# Side-chain swaps in a minibinder against a NUDIX hydrolase

The target is a NUDIX hydrolase from Bacillota: MEHKTPKHIVAVAGYLTNEKDEVLLTKVHWRADTWELPGGQVEEGEALDQAVCREIKEETGLTVKPIGITGVYYNTSMHILAVVFKVAYVSGEIKIQSE

The starting design is a 78-residue minibinder: MAKFLSLKEFIDKHIEVAKKIGENPKRKKTGEKLIKAIRALEASLDVDFPDTSGLVSNKDLKMARIIYLVSQLLRDNQ

Folding the sequences together gives this model.
Amino acid sequence: MEHKTPKHIVAVAGYLTNEKDEVLLTKVHWRADTWELPGGQVEEGEALDQAVCREIKEETGLTVKPIGITGVYYNTSMHILAVVFKVAYVSGEIKIQSE
Amino acid sequence: MAKFLSLKEFIDKHIEVAKKIGENPKRKKTGEKLIKAIRALEASLDVDFPDTSGLVSNKDLKMARIIYLVSQLLRDNQ
């Protein structure tokens, strides 16, 4: 008889606003007109605040810095823990990701 | 693609997706429930709380929560 430690995927997303209070969003590729906060899964050994900055850079081209956590969410069906960070703009210009 | 959207633009786009889901007769109730949930989340922004002097304001918390949960609702129903 064997008990296994439960496992969870950890994901992060970033909340960035401009001076007009508009929010940086990425379009869901397979959906017509749905949008979400940029983000993705945290890699093994990666700090969560580093992961959110990496994902935003990869998806949007922007360099940001983490400010604080806005919320934590758990999807019980998918076993995904999501942490949403407020981030601040540092540099860069938005680019369209083709991959 | 990435772009900046207002909350209004974001909500309007996701209401339209929920309406399209409900155009399938087998999913009419699903579409209606999605619209109701999106509107309820949107209305949660109207609750007045004083901002704190912290780095993450109450507005930031509410805005991020609304956007994240609306996106998850649509992802979960596709």

The site consists mainly of target strands and a loop around W35. The binder's N-terminal strand pairs with the target backbone at V23, L25 and K27, placing binder F4 among target L16, V23, L24 and I94. The binder's first helix meets the target loop at D33, T34 and W35. Its third helix lies across target Y15, T70, Y73 and V84, with salt bridges to target D21, E36 and K86.

All structures and binding effects described here are computed, and none is measured. Each variant is made from, and compared with, the best design so far, called the baseline.

## 1. F4K/Y68L

F4K/Y68L gives a far worse predicted binder. In the binder's strand, F4 rests against target L16, T17, N18, E22, V23, L24 and I94, whereas lysine keeps only L24 and I94. In the third helix, L68 still meets target Y73 and V84 but falls short of A82.

Replacing a well-surrounded ring with a flexible, charged chain is a plausible cause, although the two swaps cannot be separated here. The starting design remains the baseline.

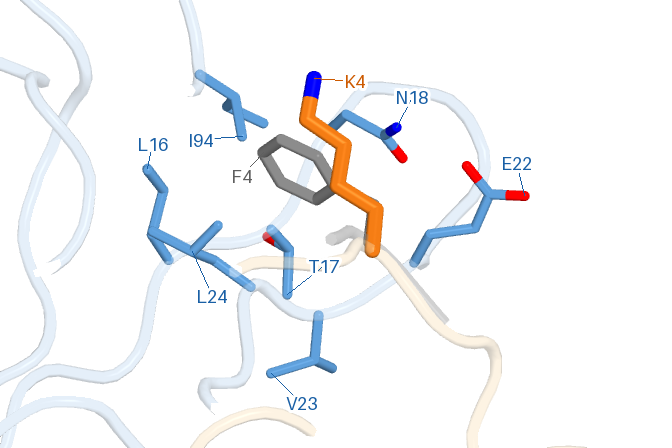
Binder F4K, with the old side chain in gray, the new one in orange, and target residues including L16, V23, L24 and I94 in blue. Each close-up shows one of several predicted models, with close polar atoms joined by dashes; the text goes by what most predictions agree on, which may be fewer bonds.

## 2. A2E/F4Y/L61R

If the binder acquires A2E/F4Y/L61R, the complex is predicted to be less stable. Binder E2 and R61 keep their predecessors' contacts with target T60 and T70, respectively, but bring charge to previously nonpolar positions. Binder Y4 retains much of the phenylalanine's environment while losing target L16 and T17.

The added hydroxyl may fit this largely hydrophobic patch poorly, and either new charge could also contribute. None of the swaps is kept.

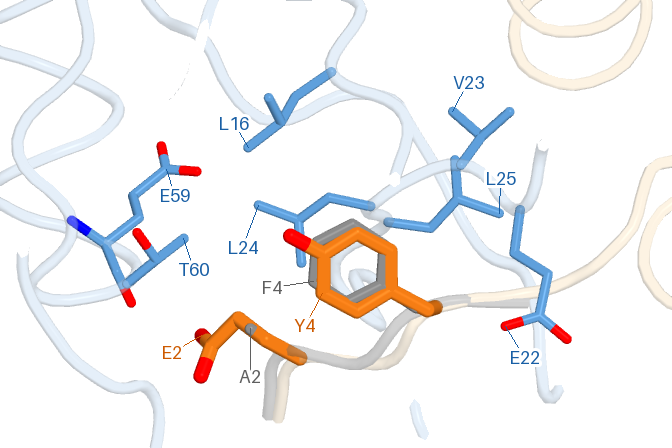
Binder F4Y and A2E, shown with target residues including L16, V23, L24 and T60.

## 3. M1I/A2S

For variant M1I/A2S, predicted affinity is similar to the baseline's. Binder I1 preserves the backbone hydrogen bond to target K27 and the contact with target W35, and now also leans against K27. Binder S2 stays beside target T60 and adds a hydrogen bond to target T26.

An extra hydrogen bond need not improve binding, since polar groups must give up bonds to water to form it. The baseline is unchanged.

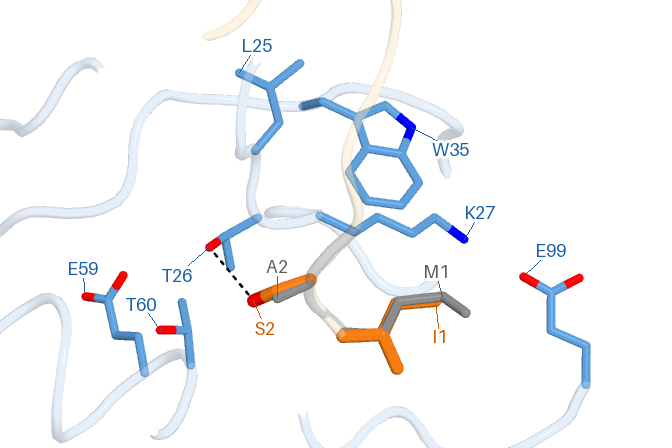
Binder M1I and A2S, shown with target residues including T26, K27, W35 and T60.

## 4. S6T/N58Q

Against the target, S6T/N58Q makes for a better predicted binder. Binder position 6, in the loop after the strand, only grazes target E22 as either serine or threonine. Position 58, in the binder's third helix, has no persistent target contact before or after.

The contacts do not explain the gain, and binder Y68 even loses touch with target A82. An effect on the binder's own shape is possible, as glutamine generally suits helices better than asparagine. Both swaps enter the baseline.

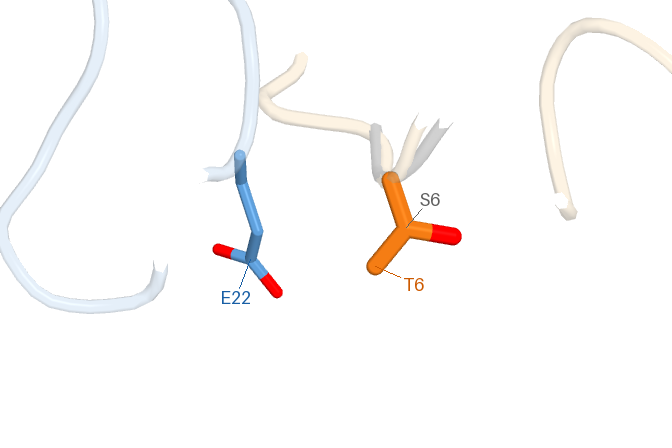
Binder S6T, shown with target E22.

## 5. M63E/Y68F

M63E/Y68F brings essentially no change in predicted binding. Both positions lie in the binder's third helix. E63 rests on target Y15, as methionine does, and adds a hydrogen bond to it. Binder F68 keeps target Y73 and V84 and regains A82.

Removing the tyrosine hydroxyl seems compatible with these hydrophobic neighbors, but the added contacts yield no net advantage. The baseline stays at S6T/N58Q.

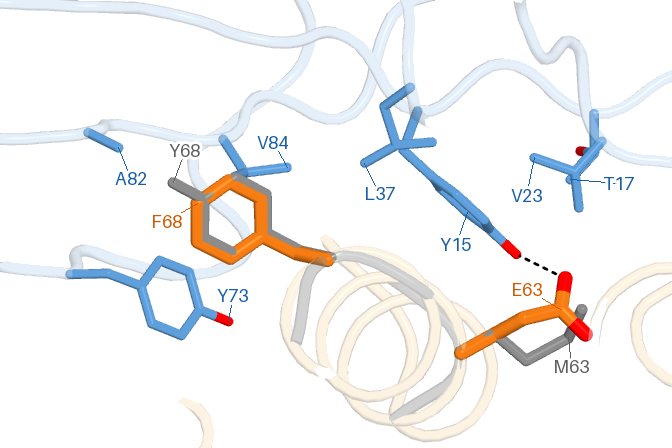
Binder Y68F and M63E, shown with target residues including Y15, Y73, A82 and V84.

## 6. K28R/M63E/Y68F

With K28R/M63E/Y68F, the complex is expected to be about as stable as before. Binder E63 again forms a hydrogen bond to target Y15, and binder F68 again reaches target A82.

The only difference from the preceding variant is K28R, in the binder's second helix. It conserves positive charge at a position with no lasting hold on the target, and it appears neutral. The swaps are set aside.

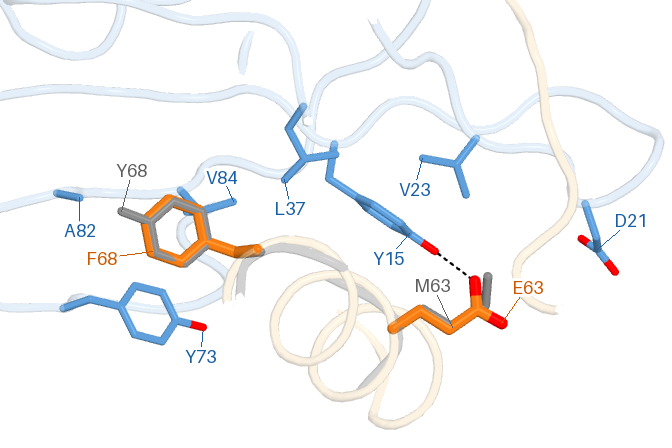
Binder Y68F and M63E, with target Y15, D21, V23, L37, Y73, A82 and V84 around them.

## 7. F10V/K13Y

Variant F10V/K13Y has lower predicted affinity than the baseline. In the binder's first helix, F10 lies against target L25 and W35, while the smaller valine merely brushes L25. Binder Y13 keeps the lysine's contact with target W35 but loses both the packing and the salt bridge with target D33. Binder V17 also parts from D33.

The helix probably suffers from losing hydrophobic bulk, charge pairing or both along this target loop. Neither swap is retained.

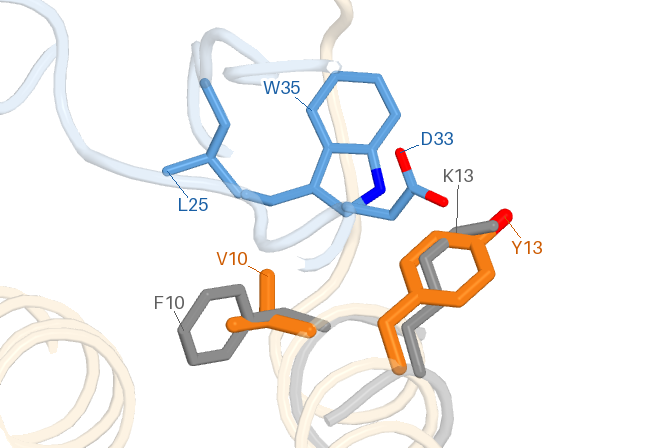
Binder K13Y and F10V, shown with target L25, D33 and W35.

## 8. D60Q/D76S

D60Q/D76S makes for a far worse binder in the prediction. D60, in the binder's third helix, forms a hydrogen bond with target Y15 and a salt bridge with target K86. Neutral glutamine remains against both residues but makes neither interaction. Farther along the helix, binder D76 has a marginal contact with target N75 that serine does not sustain.

The lost polar interactions are the most visible change, but D76S could also matter, perhaps through the binder's own structure. The baseline stands.

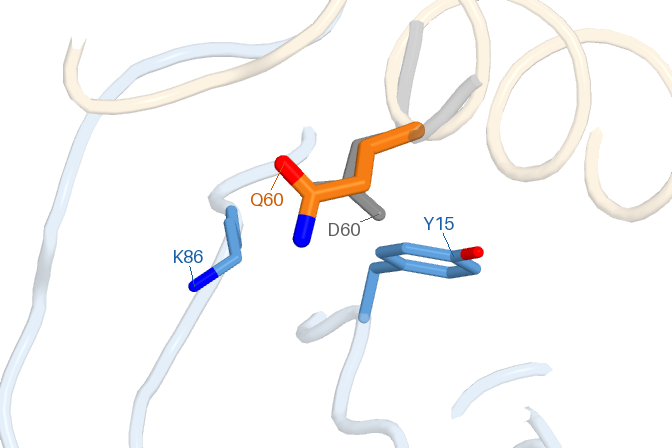
Binder D60Q, shown with target Y15 and K86.

## 9. F4I/I67N

F4I/I67N yields a far worse predicted binder. The model cannot place this variant reliably on the target, so its new contacts are unknown.

In the baseline, binder F4 occupies the patch around target L16, L24 and I94, and binder I67, in the third helix, covers target V23 and L37. Shrinking the first and making the second polar plausibly undermines both hydrophobic patches. Both swaps are discarded.

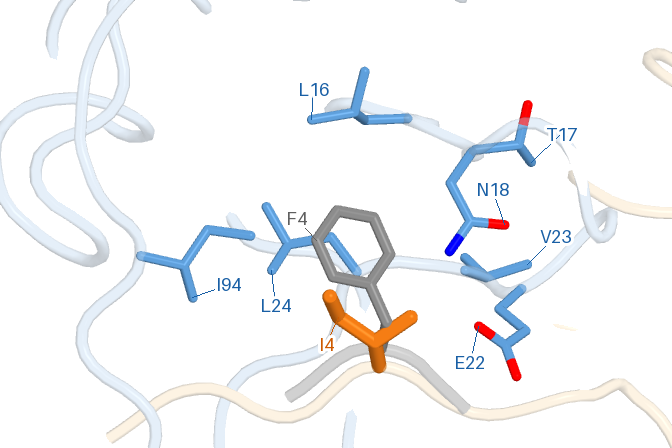
Binder F4I, shown with target residues including L16, V23, L24 and I94.

## 10. K13R/M63L/Y68F

If the binder takes on K13R/M63L/Y68F, the modelled complex is about as stable as before. Binder R13 preserves the salt bridge to target D33 but gives up target W35. Binder L63 replaces methionine against target Y15, and binder F68 adds target L37 and A82 to Y73 and V84.

Each swap conserves its position's character, whether positive, aliphatic or aromatic, which may explain the even result. The baseline does not change.

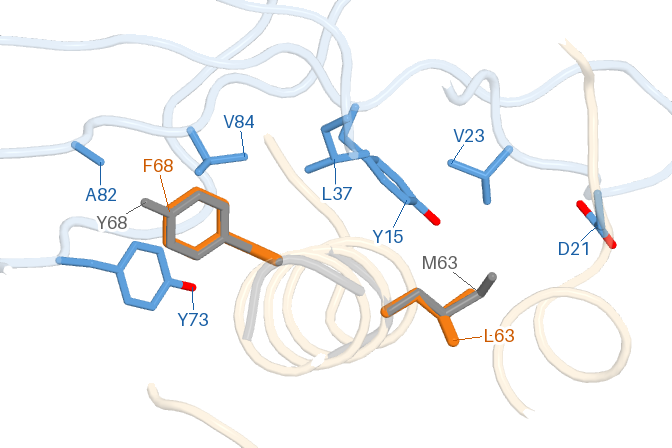
Binder Y68F and M63L, shown with target residues including Y15, L37, Y73, A82 and V84.

## 11. M63A/Y68E/R75L

For M63A/Y68E/R75L, computed affinity is similar to the baseline's. Along the binder's third helix, A63 still touches target Y15 and E68 still touches target Y73 and V84, while L75 loses the salt bridge to target E36. Target D33 changes partners, pairing with binder K20 instead of K13.

Tolerance of glutamate suggests that binder position 68 does not strictly need a ring. It also points toward F4K as the likelier culprit in the first variant, without proving it. These swaps are not carried forward.

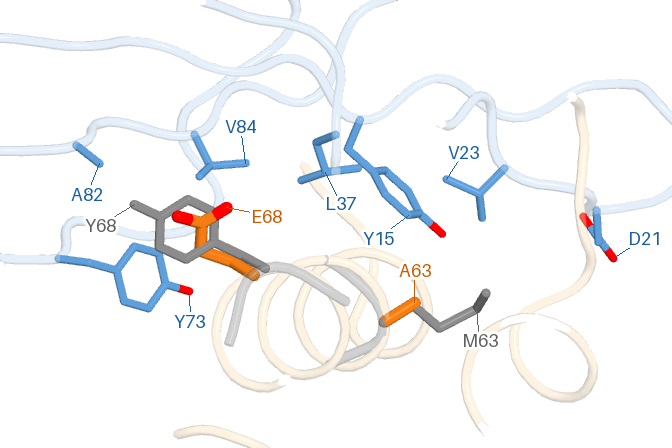
Binder Y68E and M63A, shown with target residues including Y15, Y73 and V84.

## 12. A64L/R75N

Against the target, A64L/R75N leaves predicted binding about unchanged. In the binder's third helix, the larger L64 meets target Y15 and T70 just as alanine does. Binder N75 trades the salt bridge with target E36 for a hydrogen bond.

Elsewhere, binder Y68 gains target A82, while binder V56 and D60 lose packing against target G68 and K86, respectively. The interface seems to absorb the extra bulk without benefit, and the baseline is retained.

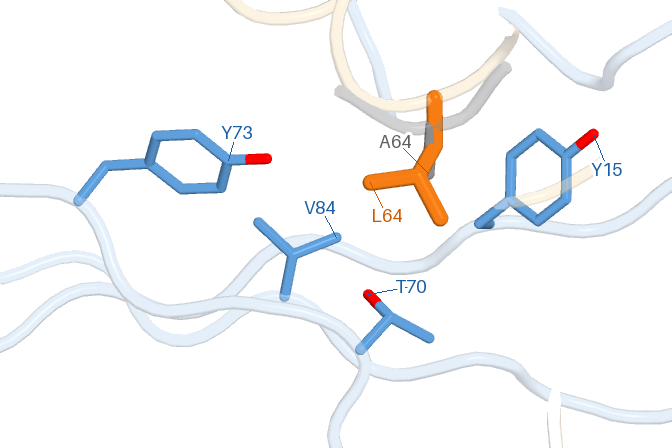
Binder A64L, shown with target Y15, T70, Y73 and V84.

## 13. L61M/R65P

L61M/R65P produces a worse predicted binder. Binder M61 keeps the leucine's contact with target T70. Binder R65 only skims target Y73, and proline is similarly marginal against target T70 and Y73.

These contacts offer little explanation. Proline lacks a backbone amide hydrogen and tends to disrupt helices, so distortion of the binder's third helix is a reasonable inference, though R65P is not tested alone. Neither swap is kept.

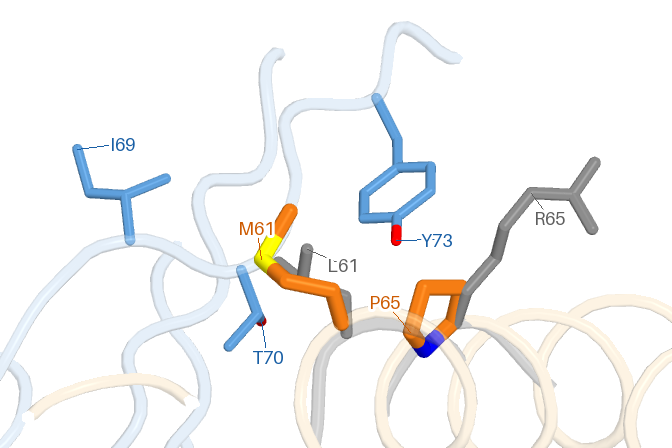
Binder L61M and R65P, shown with target I69, T70 and Y73.

## 14. M1D/D60V/Q78T

With M1D/D60V/Q78T, the complex is predicted to be about as stable as before. Binder D1 keeps the backbone hydrogen bond to target K27 but leaves target W35. At the binder's other end, T78 loses faint contacts with target A32 and T34. Binder V60 sits against target Y15 and K86 without the aspartate's hydrogen bond or salt bridge.

Those same interactions disappear in D60Q/D76S, so their loss alone is unlikely to explain that variant's large decline. Valine may compensate through nonpolar packing, or the accompanying swaps may make the difference. The baseline stays.

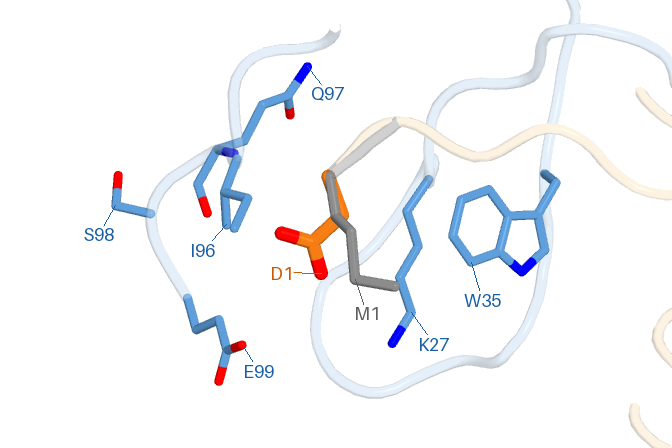
Binder M1D, shown with target residues including K27, W35 and Q97.

## 15. K3F/D60E/L69V

Variant K3F/D60E/L69V has lower computed affinity than the baseline. In the binder's strand, F3 keeps the backbone bond to target L25 and the contact with W35, and adds target K27 and Q97. However, binder M1 loses target W35 and binder F4 loses target L16. In the third helix, E60 retains the salt bridge to target K86 but not the hydrogen bond to target Y15, and V69 still meets target Y73.

The new ring may unsettle its neighbors, or the helix swaps may fit less well. All three are dropped.

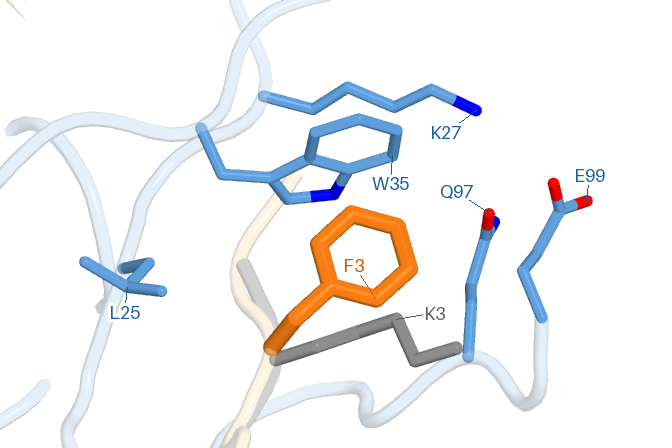
Binder K3F, shown with target L25, K27, W35, Q97 and E99.

## 16. K33R/L45P/Y68F

K33R/L45P/Y68F makes for a better predicted binder. Binder positions 33, in the second helix, and 45, in a loop, make no sustained target contact before or after. Binder F68 adds target L37 and A82 to Y73 and V84. Elsewhere, binder F49 gains packing against target I69, and the backbone of binder L55 forms a hydrogen bond with target K86.

The earlier variants containing Y68F are all about neutral, so it cannot simply take the credit. Proline might shape the loop in a way that helps seat F49, but its effect is not isolated. All three swaps join the baseline.

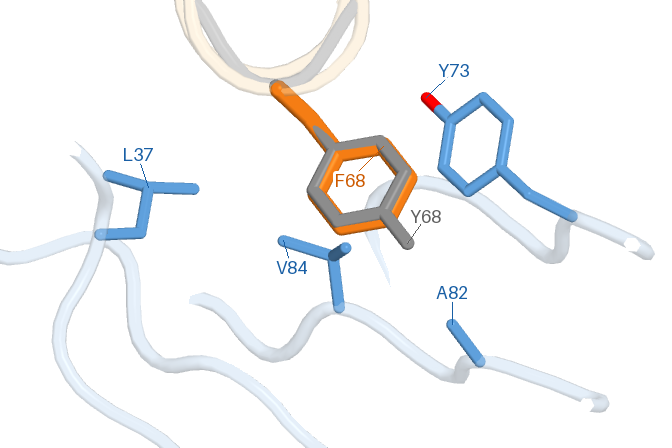
Binder Y68F, shown with target L37, Y73, A82 and V84.

## The resulting design

The best design overall carries S6T/K33R/L45P/N58Q/Y68F. It is predicted to bind far better than the starting design, and its interface is modelled with confidence.

Its sequence is: MAKFLTLKEFIDKHIEVAKKIGENPKRKKTGERLIKAIRALEASPDVDFPDTSGLVSQKDLKMARIIFLVSQLLRDNQ

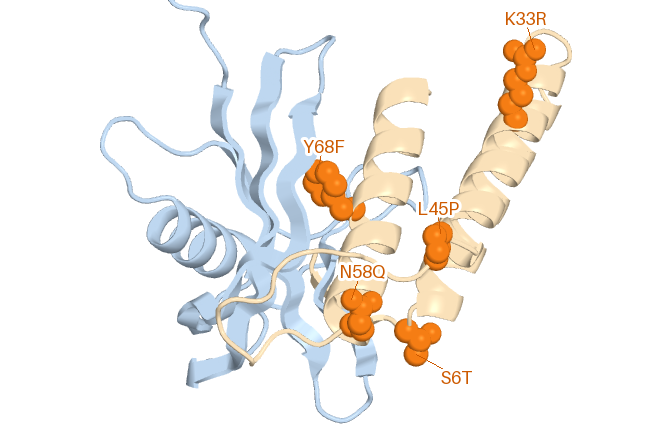
The whole final complex, with the target in pale blue, the binder in pale orange and the side chains that differ from the start as orange spheres.

## What this target wants from a binder

The predictions favor a binder strand paired with target V23 through K27, with phenylalanine at binder position 4 against target L16, L24 and I94. In the first helix, they favor a large hydrophobic side chain at position 10 beside target L25 and W35, and a positive residue within reach of target D33. In the third helix, they favor keeping nonpolar L61 against target T70 and binder I67 against target V23 and L37.

Phenylalanine suits binder position 68 without appearing essential, and positions 1, 63 and 75 accept varied side chains. Aspartate is the safest choice at binder position 60, although valine is tolerated in one combination. Most retained swaps have little or no target contact, suggesting that residues supporting the binder's shape matter too.

Because the swaps come in groups, the cautions remain inferences. The predictions argue against replacing binder F4, shrinking F10 while removing the charge at position 13, making binder I67 polar, combining D60Q with D76S, and placing proline within the third helix.